Q: The target is a sugar epimerase from Bacteroidota, and the binder is an antibody Fv.

Target sequence: METPEFIKGGKHSDERGSLFFNNTFNAGHIKRIYCIENADTELIRGWTGHKIEQRWFSAVAGSFSIKLIKIDSWENPSPESEIIDYEIQSDTLDVLHMPKGYVSAIQAKTRGAKLLVMVDHALGEVNDDYRFPIDYFKRIS

Starting design: VH: QITLKESGPTLVKPTQTLTLTCTVSGFSLTRYSVNWIRQPPGKALEWLGVIWDINIKYYNAAFMSRLTITKDNSKNQVVLTMNNMDPVDTATYYCARNLNYDRASGFGYWGQGTLVTVSS VL: DIQMTQSPSSLSASVGDRVTITCKASQDIKKFLAWYQQKPGKAPKLLIYDASNRNTGVPDRFSGSGYGTDFTFTISSLQPEDIATYFCQQDLRFPYTFGQGTKLEIK

Predicted complex (target, then binder):
């Protein structure tokens, strides 16, 4: 059973500017990308997740809090489920892997933060979107 | 204007089943959860349970053996059913909604409450 | 379950006084605490959420503070209409639990 993985990236700077990179991340399975910019730093996007699809997150501006829960039962998950807390910043091109079977709650920690989301399935390839109310699990913000 | 209103019997005999209806207005049960909370006379509030927009329920363990919460989204109604009532269940019963749907932030909206007396 | 204990259980104060009520959680609840006002025969009214945020329309004489297990609710200058019972509530996790209340009277 896969668990979330934080894949540390890097940054190189010289007289031309900066190159942000992640040579450990294998993008070979990515079929779709999109970018999230929350309206403010109080908004939480969640709880959302997938049984089949995976997600990879990278902050390309500012920083985000990303909380993950492994779902024990998609029909009636435990409200007491353990919350795994990550902070992802844009000083290096870090990538957070969310395996299948997880839900996420995403909150911008800085105004104007932008989160790149990478997905291993094309849009509409599977019917795999699941949502639980933000107050379903233990409070997070 | 957001409102919640509890309705049902005000007197119930021991062992009988209580049924209360919460009628809501100004928001949709397909977007917000509704909670049931009671207050015995002179005592602390007790949270009974919740029904979420996705039609999942979660009950306080102290009551779960005799408590059922259901809803009808098209009628804007949430129904509390409590079996085997006892005089200690005498309380004012409230339905309530969270302040915000995108983050839990206390119960911002309450019904006026209905006093249910359990006695012979 | 997380127990919420309020102090004092009752108090009397004069108009214009600063009033302080405390609430202690049996476990760490971070900032996830609400304060309610309840007048006789009425439903509770949410005053403060997340320990320190005033709900819309709540006068600025009402404030809250705290984090973890120890929380304080303050009325900076007591008014006659503030006669009520005040409750704290944790909303970190289920079951949500309430303090036993503090009955506030005017001298």
């Amino acid at each position: 059973m896969e668990t979330p993985e934080f894949i540390k990236g890097g940054k190189h700077s010289d007289e031309r500017g900066s190159l942000f990179f992640n040579n450990t991340f294998n993008a070979g399975h990515i079929k779709r990308i999109y970018c999230i910019e929350n309206a403010d730093t109080e908004l939480i996007r969640g709880w959302t997740g997938h049984k089949i699809e995976q997600r990879w997150f990278s902050a390309v501006a500012g920083s985000f809090s990303i909380k993950l829960i492994k779902i024990d039962s998609w029909e009636n998950p435990s409200p007491e489920s353990e919350i795994i807390d990550y902070e992802i910043q844009s000083d290096t091109l870090d990538v957070l892997h969310m395996p299948k079977g997880y839900v996420s709650a995403i909150q911008a920690k800085t105004r104007g933060a932008k989160l790149l989301v990478m997905v291993d399935h094309a849009l509409g390839e599977v019917n795999d979107d699941y949502r639980f109310p933000i107050d379903y699990f233990k409070r997070i913000s | 204007q957001i409102t919640l209103k509890e309705s049902g019997p005000t007197l119930v005999k021991p062992t009988q089943t209580l049924t209360l209806t919460c009628t809501v207005s100004g928001f949709s049960l397909t977007r917000y959860s509704v909670n049931w909370i009671r207050q015995p006379p002179g005592k602390a509030l007790e949270w009974l349970g919740v029904i979420w927009d996705i039609n999942i329920k979660y009950y306080n363990a102290a009551f779960m053996s005799r408590l059922t919460i259901t809803k009808d989204n098209s009628k804007n109604q949430v129904v509390l059913t409590m079996n085997n009532m006892d005089p200690v269940d005498t309380a004012t019963y409230y339905c309530a909604r969270n302040l915000n749907y995108d983050r839990a932030s206390g119960f911002g909206y309450w019904g006026q409450g209905t006093l249910v007396t359990v006695s012979s | 379950d997380i127990q919420m204990t309020q102090s004092p259980s009752s108090l009397s104060a004069s108009v214009g006084d600063r009033v302080t009520i405390t609430c202690k959680a049996s476990q760490d609840i971070k900032k996830f605490l609400a304060w309610y006002q309840q007048k006789p025969g009425k439903a509770p009214k949410l005053l403060i959420y997340d320990a320190s945020n005033r709900n819309t329309g709540v006068p600025d004489r009402f404030s809250g503070s705290g984090y973890g297990t120890d929380f304080t609710f303050t009325i900076s200058s007591l008014q006659p209409e503030d006669i009520a019972t005040y409750f704290c509530q944790q909303d970190l996790r289920f079951p949500y639990t309430f303090g036993q209340g503090t009955k506030l009277e005017i001298k």

What site does the antibody face?

A: Mostly the target's C-terminal stretch, from Arg131 to Ser141, along with loops around Glu42 and Pro79. Binder residues carry H: or L: for the heavy or light chain, target residues have no prefix, and numbering is sequential along each chain. All structures and binding changes here are computed from predicted interfaces rather than measured.

Q: What does H:A104S do in CDR-H3?

A: It is predicted to be strongly deleterious. H:Ala104 rests against Asp135 and Arg139, and its backbone hydrogen-bonds to the latter. The serine design has no reliable placement, so it is only an inference that this spot lacks room or a partner for a hydroxyl.

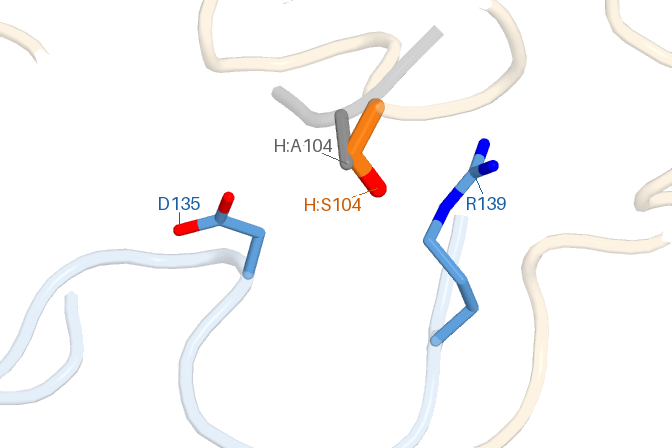
H:A104S is shown near Asp135 and Arg139, with the old side chain gray, the new one orange and target residues blue. Dashes in these pictures mark polar contacts in a single prediction; some don't hold up in repeat predictions, and the text doesn't count them.

Q: And H:D102L, in the same loop?

A: The modelled interface deteriorates sharply. H:Asp102 lies against Leu43, which might seem a good partner for another leucine, but the design finds no dependable pose. The starting contacts do not explain why.

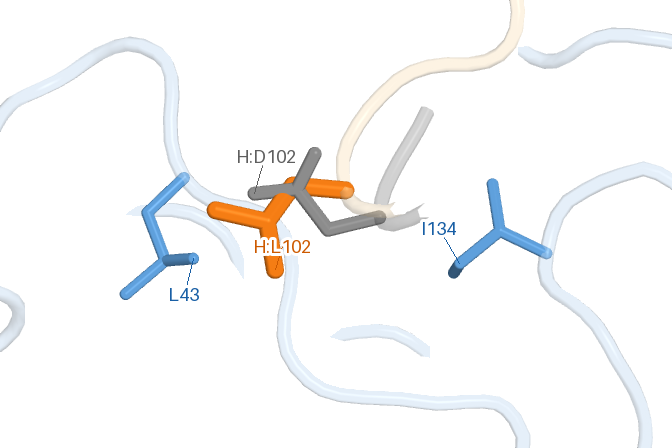
H:D102L is shown with Leu43 and Ile134.

Q: How does H:D53Q/L:L92M fare?

A: It is computed to be highly unfavorable. Glutamine removes the charge that lets H:Asp53 in CDR-H2 form a salt bridge with Arg131. In CDR-L3, L:Leu92 shares a backbone-to-backbone hydrogen bond with Arg139, which methionine could in principle keep. The new arrangement is uncertain, and neither substitution can be blamed alone.

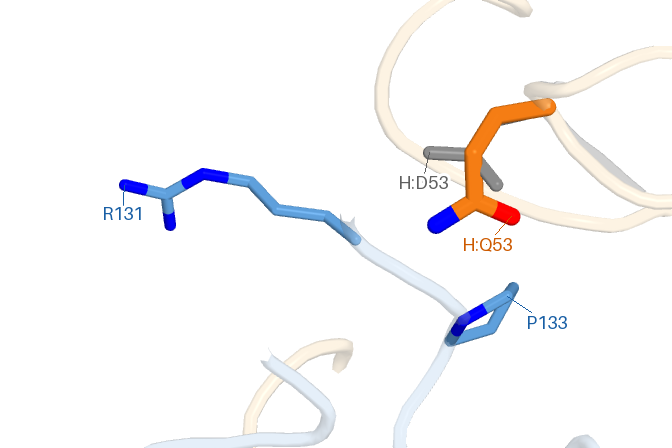
H:D53Q appears beside Arg131 and Pro133.

Q: What about H:A104V?

A: This is expected to hurt greatly, and no clear pose emerges. Polar serine and nonpolar valine both fare badly in place of alanine, suggesting that size matters more than polarity next to Asp135 and Arg139.

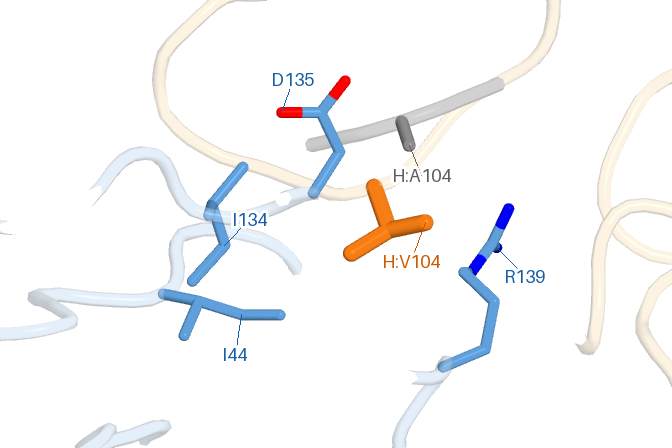
H:A104V is drawn among Ile44, Ile134, Asp135 and Arg139.

Q: What happens with H:D53S/L:F94L?

A: The pair is predicted to be very deleterious. Serine cannot supply the negative charge facing Arg131, while leucine replaces the flat ring that L:Phe94 in CDR-L3 sets against Pro79. Aromatic rings often suit proline, so either loss could matter, but the geometry is unresolved.

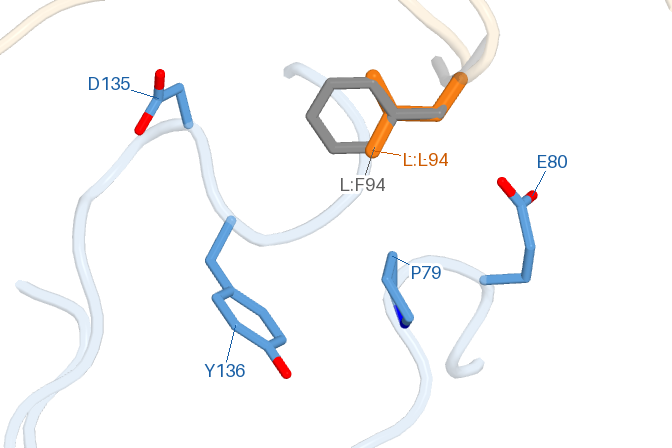
L:F94L is shown with Pro79, Glu80, Asp135 and Tyr136.

Q: And H:W52I/L:F94N?

A: The modelled interface deteriorates severely. H:Trp52 in CDR-H2 covers Pro133, Asp135 and Tyr136 and hydrogen-bonds to Asp135. Isoleucine has neither that breadth nor a side-chain donor, and asparagine offers Pro79 little nonpolar surface. These losses plausibly explain why the antibody cannot be placed with confidence.

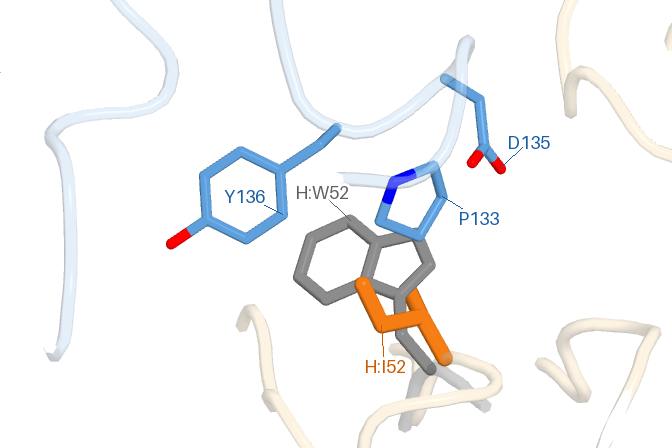
H:W52I appears with Pro133, Asp135 and Tyr136.

Q: What comes of L:D91F/L:Y96F in CDR-L3?

A: It is computed to be strongly unfavorable, so the starting design is still the running best. L:Asp91 forms a salt bridge with Arg139, whereas L:Tyr96 only grazes Asp135. Swapping the acid for a bulky ring seems the likelier cause, although there is no trustworthy pose or single substitution to confirm it.

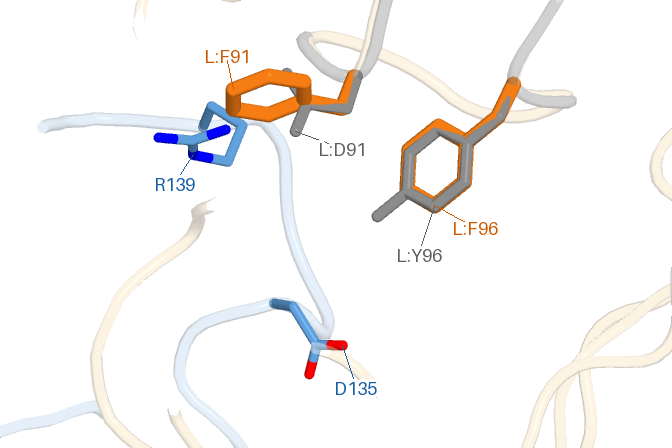
L:D91F/L:Y96F is drawn near Asp135 and Arg139.

Q: How about H:S105W/L:L92Y?

A: The modelled interface improves, and this design becomes the running best. H:Ser105 in CDR-H3 hardly reaches Arg139, but tryptophan lies against Ile134, Asp135 and Arg139. L:Tyr92 keeps the backbone bond to Arg139 and adds packing against Lys138 and Arg139. The rings probably help by covering the long side chains of these basic residues, though their contributions cannot be separated.

Elsewhere, H:Arg103 gains a backbone hydrogen bond to Arg139, and L:Phe94 reaches Tyr136. In exchange, H:Ile54 leaves Phe132, and Asp135 loses its hydrogen bond with H:Asn98 and its packing with H:Ala104.

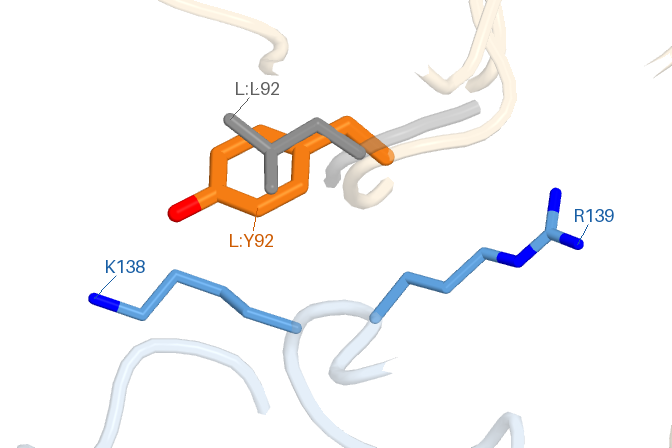
L:L92Y is shown beside Lys138 and Arg139.

Q: On that background, what does L:K31Q/L:Y92W do?

A: It is expected to hurt badly. L:Lys31 in CDR-L1 now only brushes Ser141, while L:Tyr92 engages Lys138 and Arg139. No convincing pose results. The larger ring may disturb the backbone bond to Arg139, but this pair alone cannot establish that.

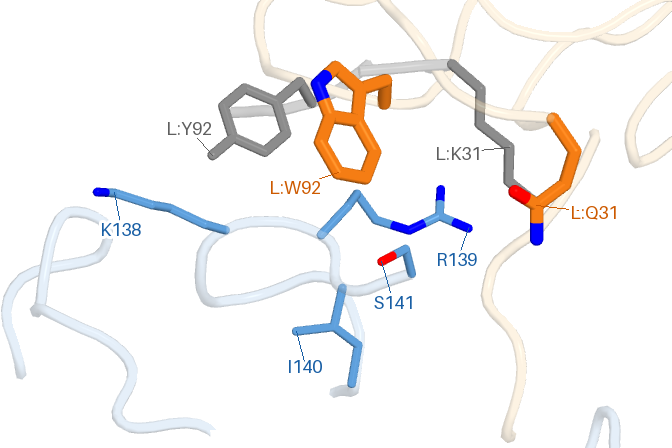
L:K31Q/L:Y92W appears along Lys138, Arg139, Ile140 and Ser141.

Q: What is the effect of H:D53T/L:F32T?

A: It is predicted to be highly deleterious. H:Asp53 has no persistent target contact in the running best, whereas L:Phe32 in CDR-L1 leans on Arg139 and Ser141. Suspicion therefore falls on losing the ring, which a short threonine could hardly replace, though the resulting structure is uncertain.

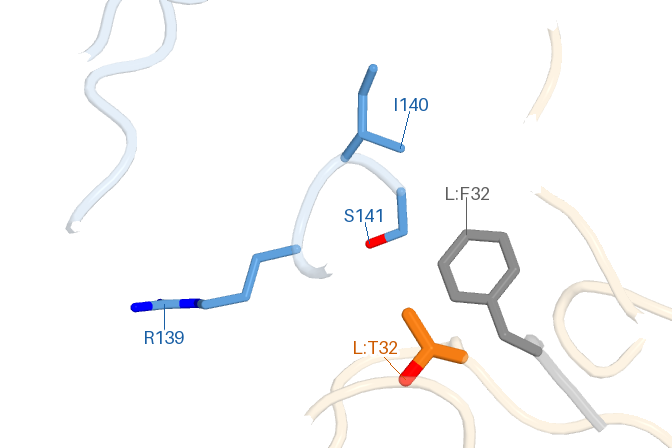
L:F32T is drawn with Arg139, Ile140 and Ser141.

Q: And L:Y92W by itself?

A: That is computed to be very unfavorable, with no reliable pose even though L:Lys31 is intact. Tyrosine fits against Lys138 and Arg139 while keeping the backbone bond, and the wider indole may be unable to do both. Being aromatic is apparently not enough here.

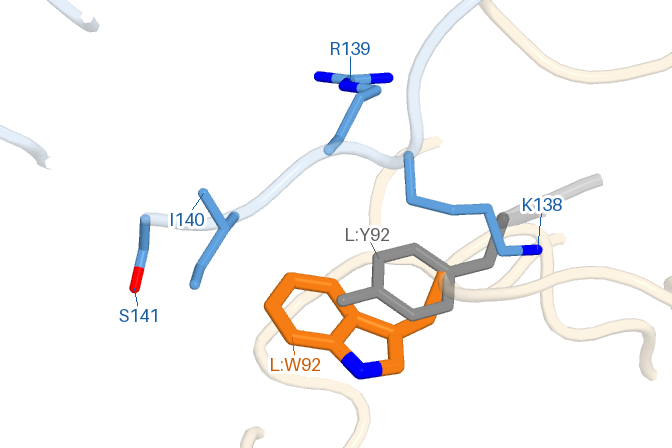
L:Y92W is shown with Lys138, Arg139, Ile140 and Ser141.

Q: Where does H:R103G/L:D91E come out?

A: It is predicted to be neutral and is not carried forward. H:Arg103 in CDR-H3 gives up a salt bridge with Glu42 and a backbone hydrogen bond to Arg139, leaving a glycine that just skims Asp135. H:Trp105 also loses its packing on Ile134, Asp135 and Arg139. However, L:Glu91 keeps the salt bridge with Arg139 and adds a backbone hydrogen bond to it, which may offset those losses.

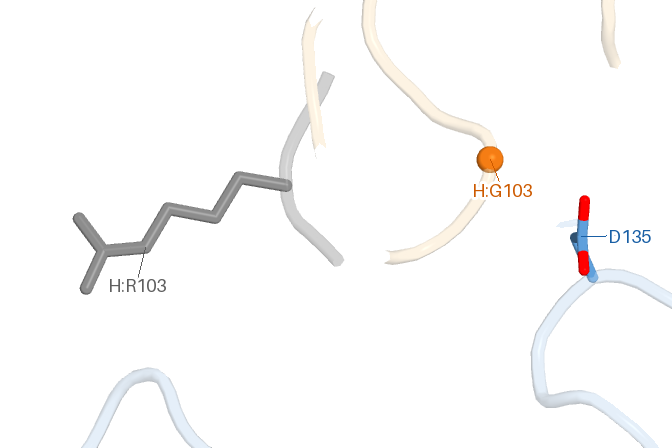
H:R103G appears near Asp135.

Q: What does H:D102N change?

A: It is expected to help, and it joins the running best. H:Asp102 has no stable target contact on this background, whereas asparagine hydrogen-bonds to the backbone of Ile44. The two side chains are similar in size, but the amide is uncharged and can donate a hydrogen bond, which probably suits this loop better.

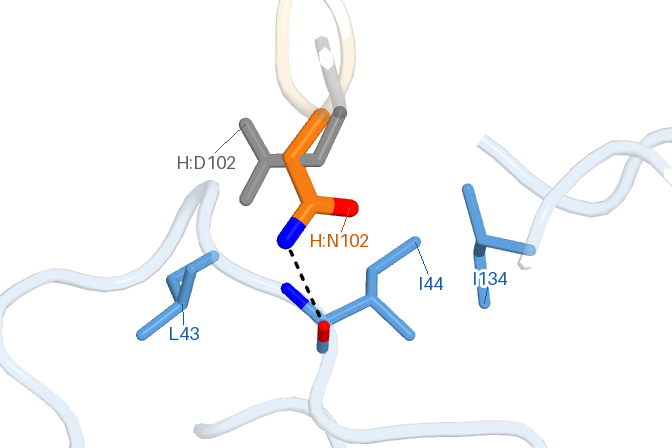
H:D102N is drawn with Leu43, Ile44 and Ile134.

Q: How does L:D50Q/L:F94R compare?

A: The modelled interface deteriorates. L:Asp50 in CDR-L2 forms a salt bridge with Arg139, while glutamine makes no lasting contact. L:Arg94 trades packing on Pro79 and Tyr136 for hydrogen bonds to the backbones of Asp135 and Tyr136.

H:Ile54 and H:Ile56 gain contact with Phe132, as H:Ala104 does with Asp135. But L:Asp91 loses its salt bridge, and L:Tyr92 loses both its Lys138 packing and its backbone bond to Arg139. The new contacts seem not to repay the disruption around Arg139.

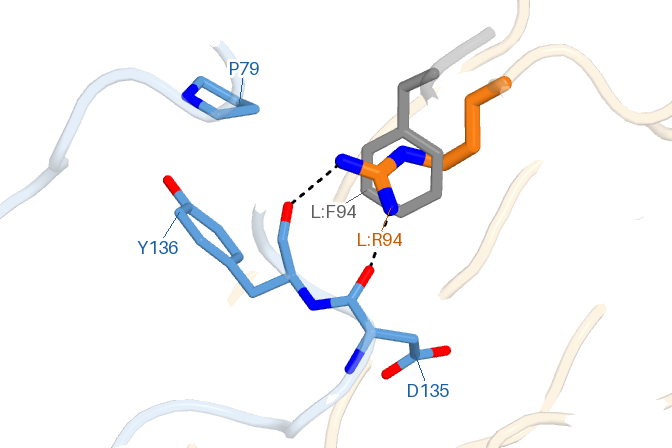
L:F94R is shown with Pro79, Asp135 and Tyr136.

Q: What about L:F32H?

A: Histidine is predicted to be strongly deleterious, and the antibody's placement becomes uncertain. It keeps a ring at the position facing Arg139 and Ser141, but a smaller and more polar one. Together with the threonine design, this suggests a need for phenylalanine's broad nonpolar face.

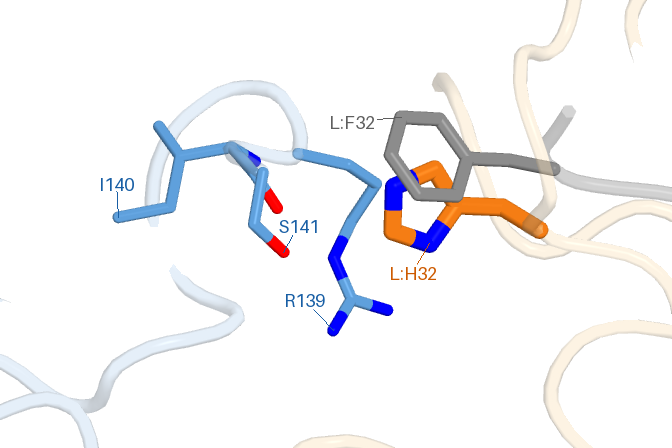
L:F32H appears beside Arg139, Ile140 and Ser141.

Q: And H:N102L?

A: It is computed to be unfavorable, so asparagine stays. Leucine settles against Leu43, and H:Ala104 gains a backbone hydrogen bond to Arg139, but the bond to Ile44 disappears. Leucine trails aspartate on the starting background and asparagine on this one, so the position appears to prefer a compact polar group.

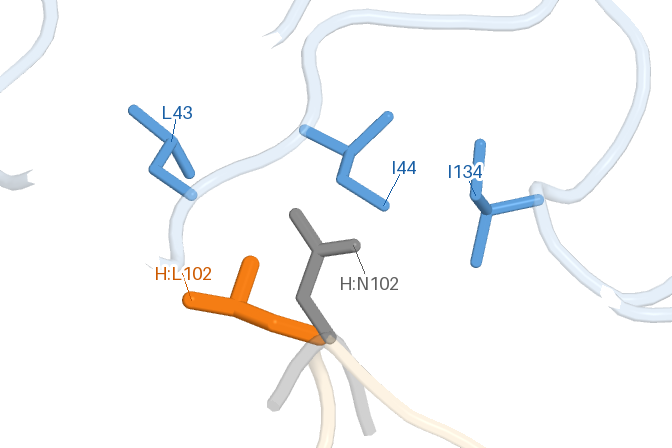
H:N102L is drawn with Leu43, Ile44 and Ile134.

Q: What does L:R93L do in CDR-L3?

A: It is predicted to be beneficial and is carried forward. L:Arg93 lies against Glu80 and Lys138 and forms a salt bridge with Glu80. Leucine gives up that bridge but keeps both packing contacts and adds Pro79, while H:Tyr58 in CDR-H2 reaches Tyr136. The extra nonpolar contact, perhaps with the removal of a positive charge beside Lys138, seems to outweigh the lost ion pair.

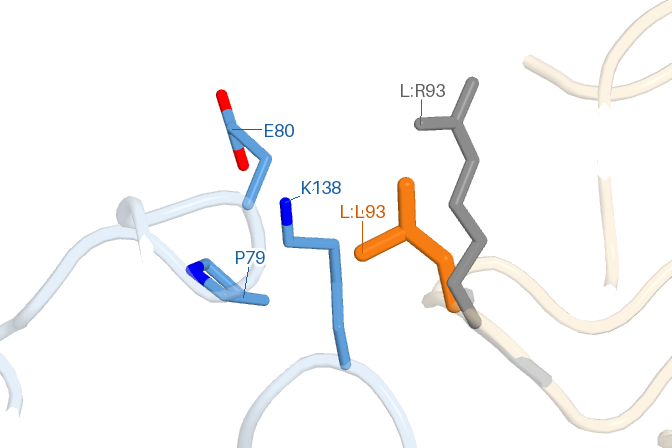
L:R93L is shown among Pro79, Glu80 and Lys138.

Q: Which design is best overall?

A: The one carrying H:D102N/H:S105W/L:L92Y/L:R93L. It is computed to be far more favorable than the start, and its interface is predicted with confidence.

Final design: VH: QITLKESGPTLVKPTQTLTLTCTVSGFSLTRYSVNWIRQPPGKALEWLGVIWDINIKYYNAAFMSRLTITKDNSKNQVVLTMNNMDPVDTATYYCARNLNYNRAWGFGYWGQGTLVTVSS VL: DIQMTQSPSSLSASVGDRVTITCKASQDIKKFLAWYQQKPGKAPKLLIYDASNRNTGVPDRFSGSGYGTDFTFTISSLQPEDIATYFCQQDYLFPYTFGQGTKLEIK

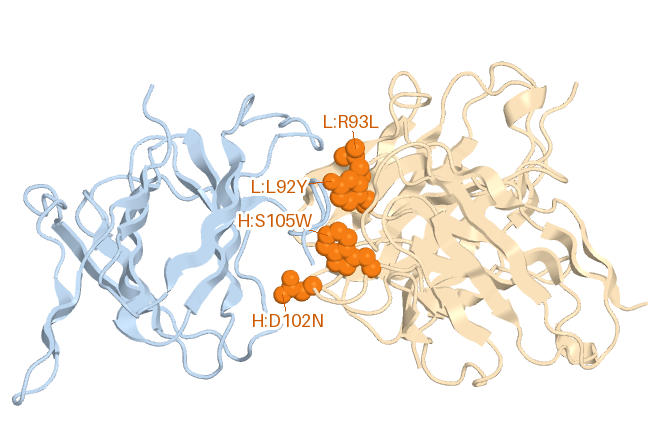
The whole complex is shown with the target pale blue, the binder pale orange and the side chains that differ from the start as orange spheres.

Q: What does this target want from a binder?

A: The predictions favor surrounding Arg139 with acids and rings: negative charges from L:Asp50 and L:Asp91, aromatic faces from L:Phe32, L:Tyr92 and H:Trp105, and a backbone hydrogen bond from L:Tyr92. Glutamate can also keep the salt bridge at L:91, at least in one paired design.

They also favor broad packing beside that cluster. H:Trp52 covers Pro133, Asp135 and Tyr136, with H:Ile54 and H:Ile56 alongside, while H:Tyr58, L:Leu93 and L:Phe94 gather around Pro79. In CDR-H3, a small alanine suits H:104 and asparagine suits H:102, although its bond to Ile44 is not a steady feature of the final model. H:Arg103 pairs with Asp40 and Glu42, but appears replaceable when L:D91E accompanies the change.

The predictions argue against enlarging H:Ala104 and against leucine at H:102, tryptophan at L:92 or histidine at L:32. Designs that remove the acids around Arg139, or replace H:Trp52, H:Asp53 or L:Phe94, are also expected to hurt, though that evidence comes only from paired substitutions.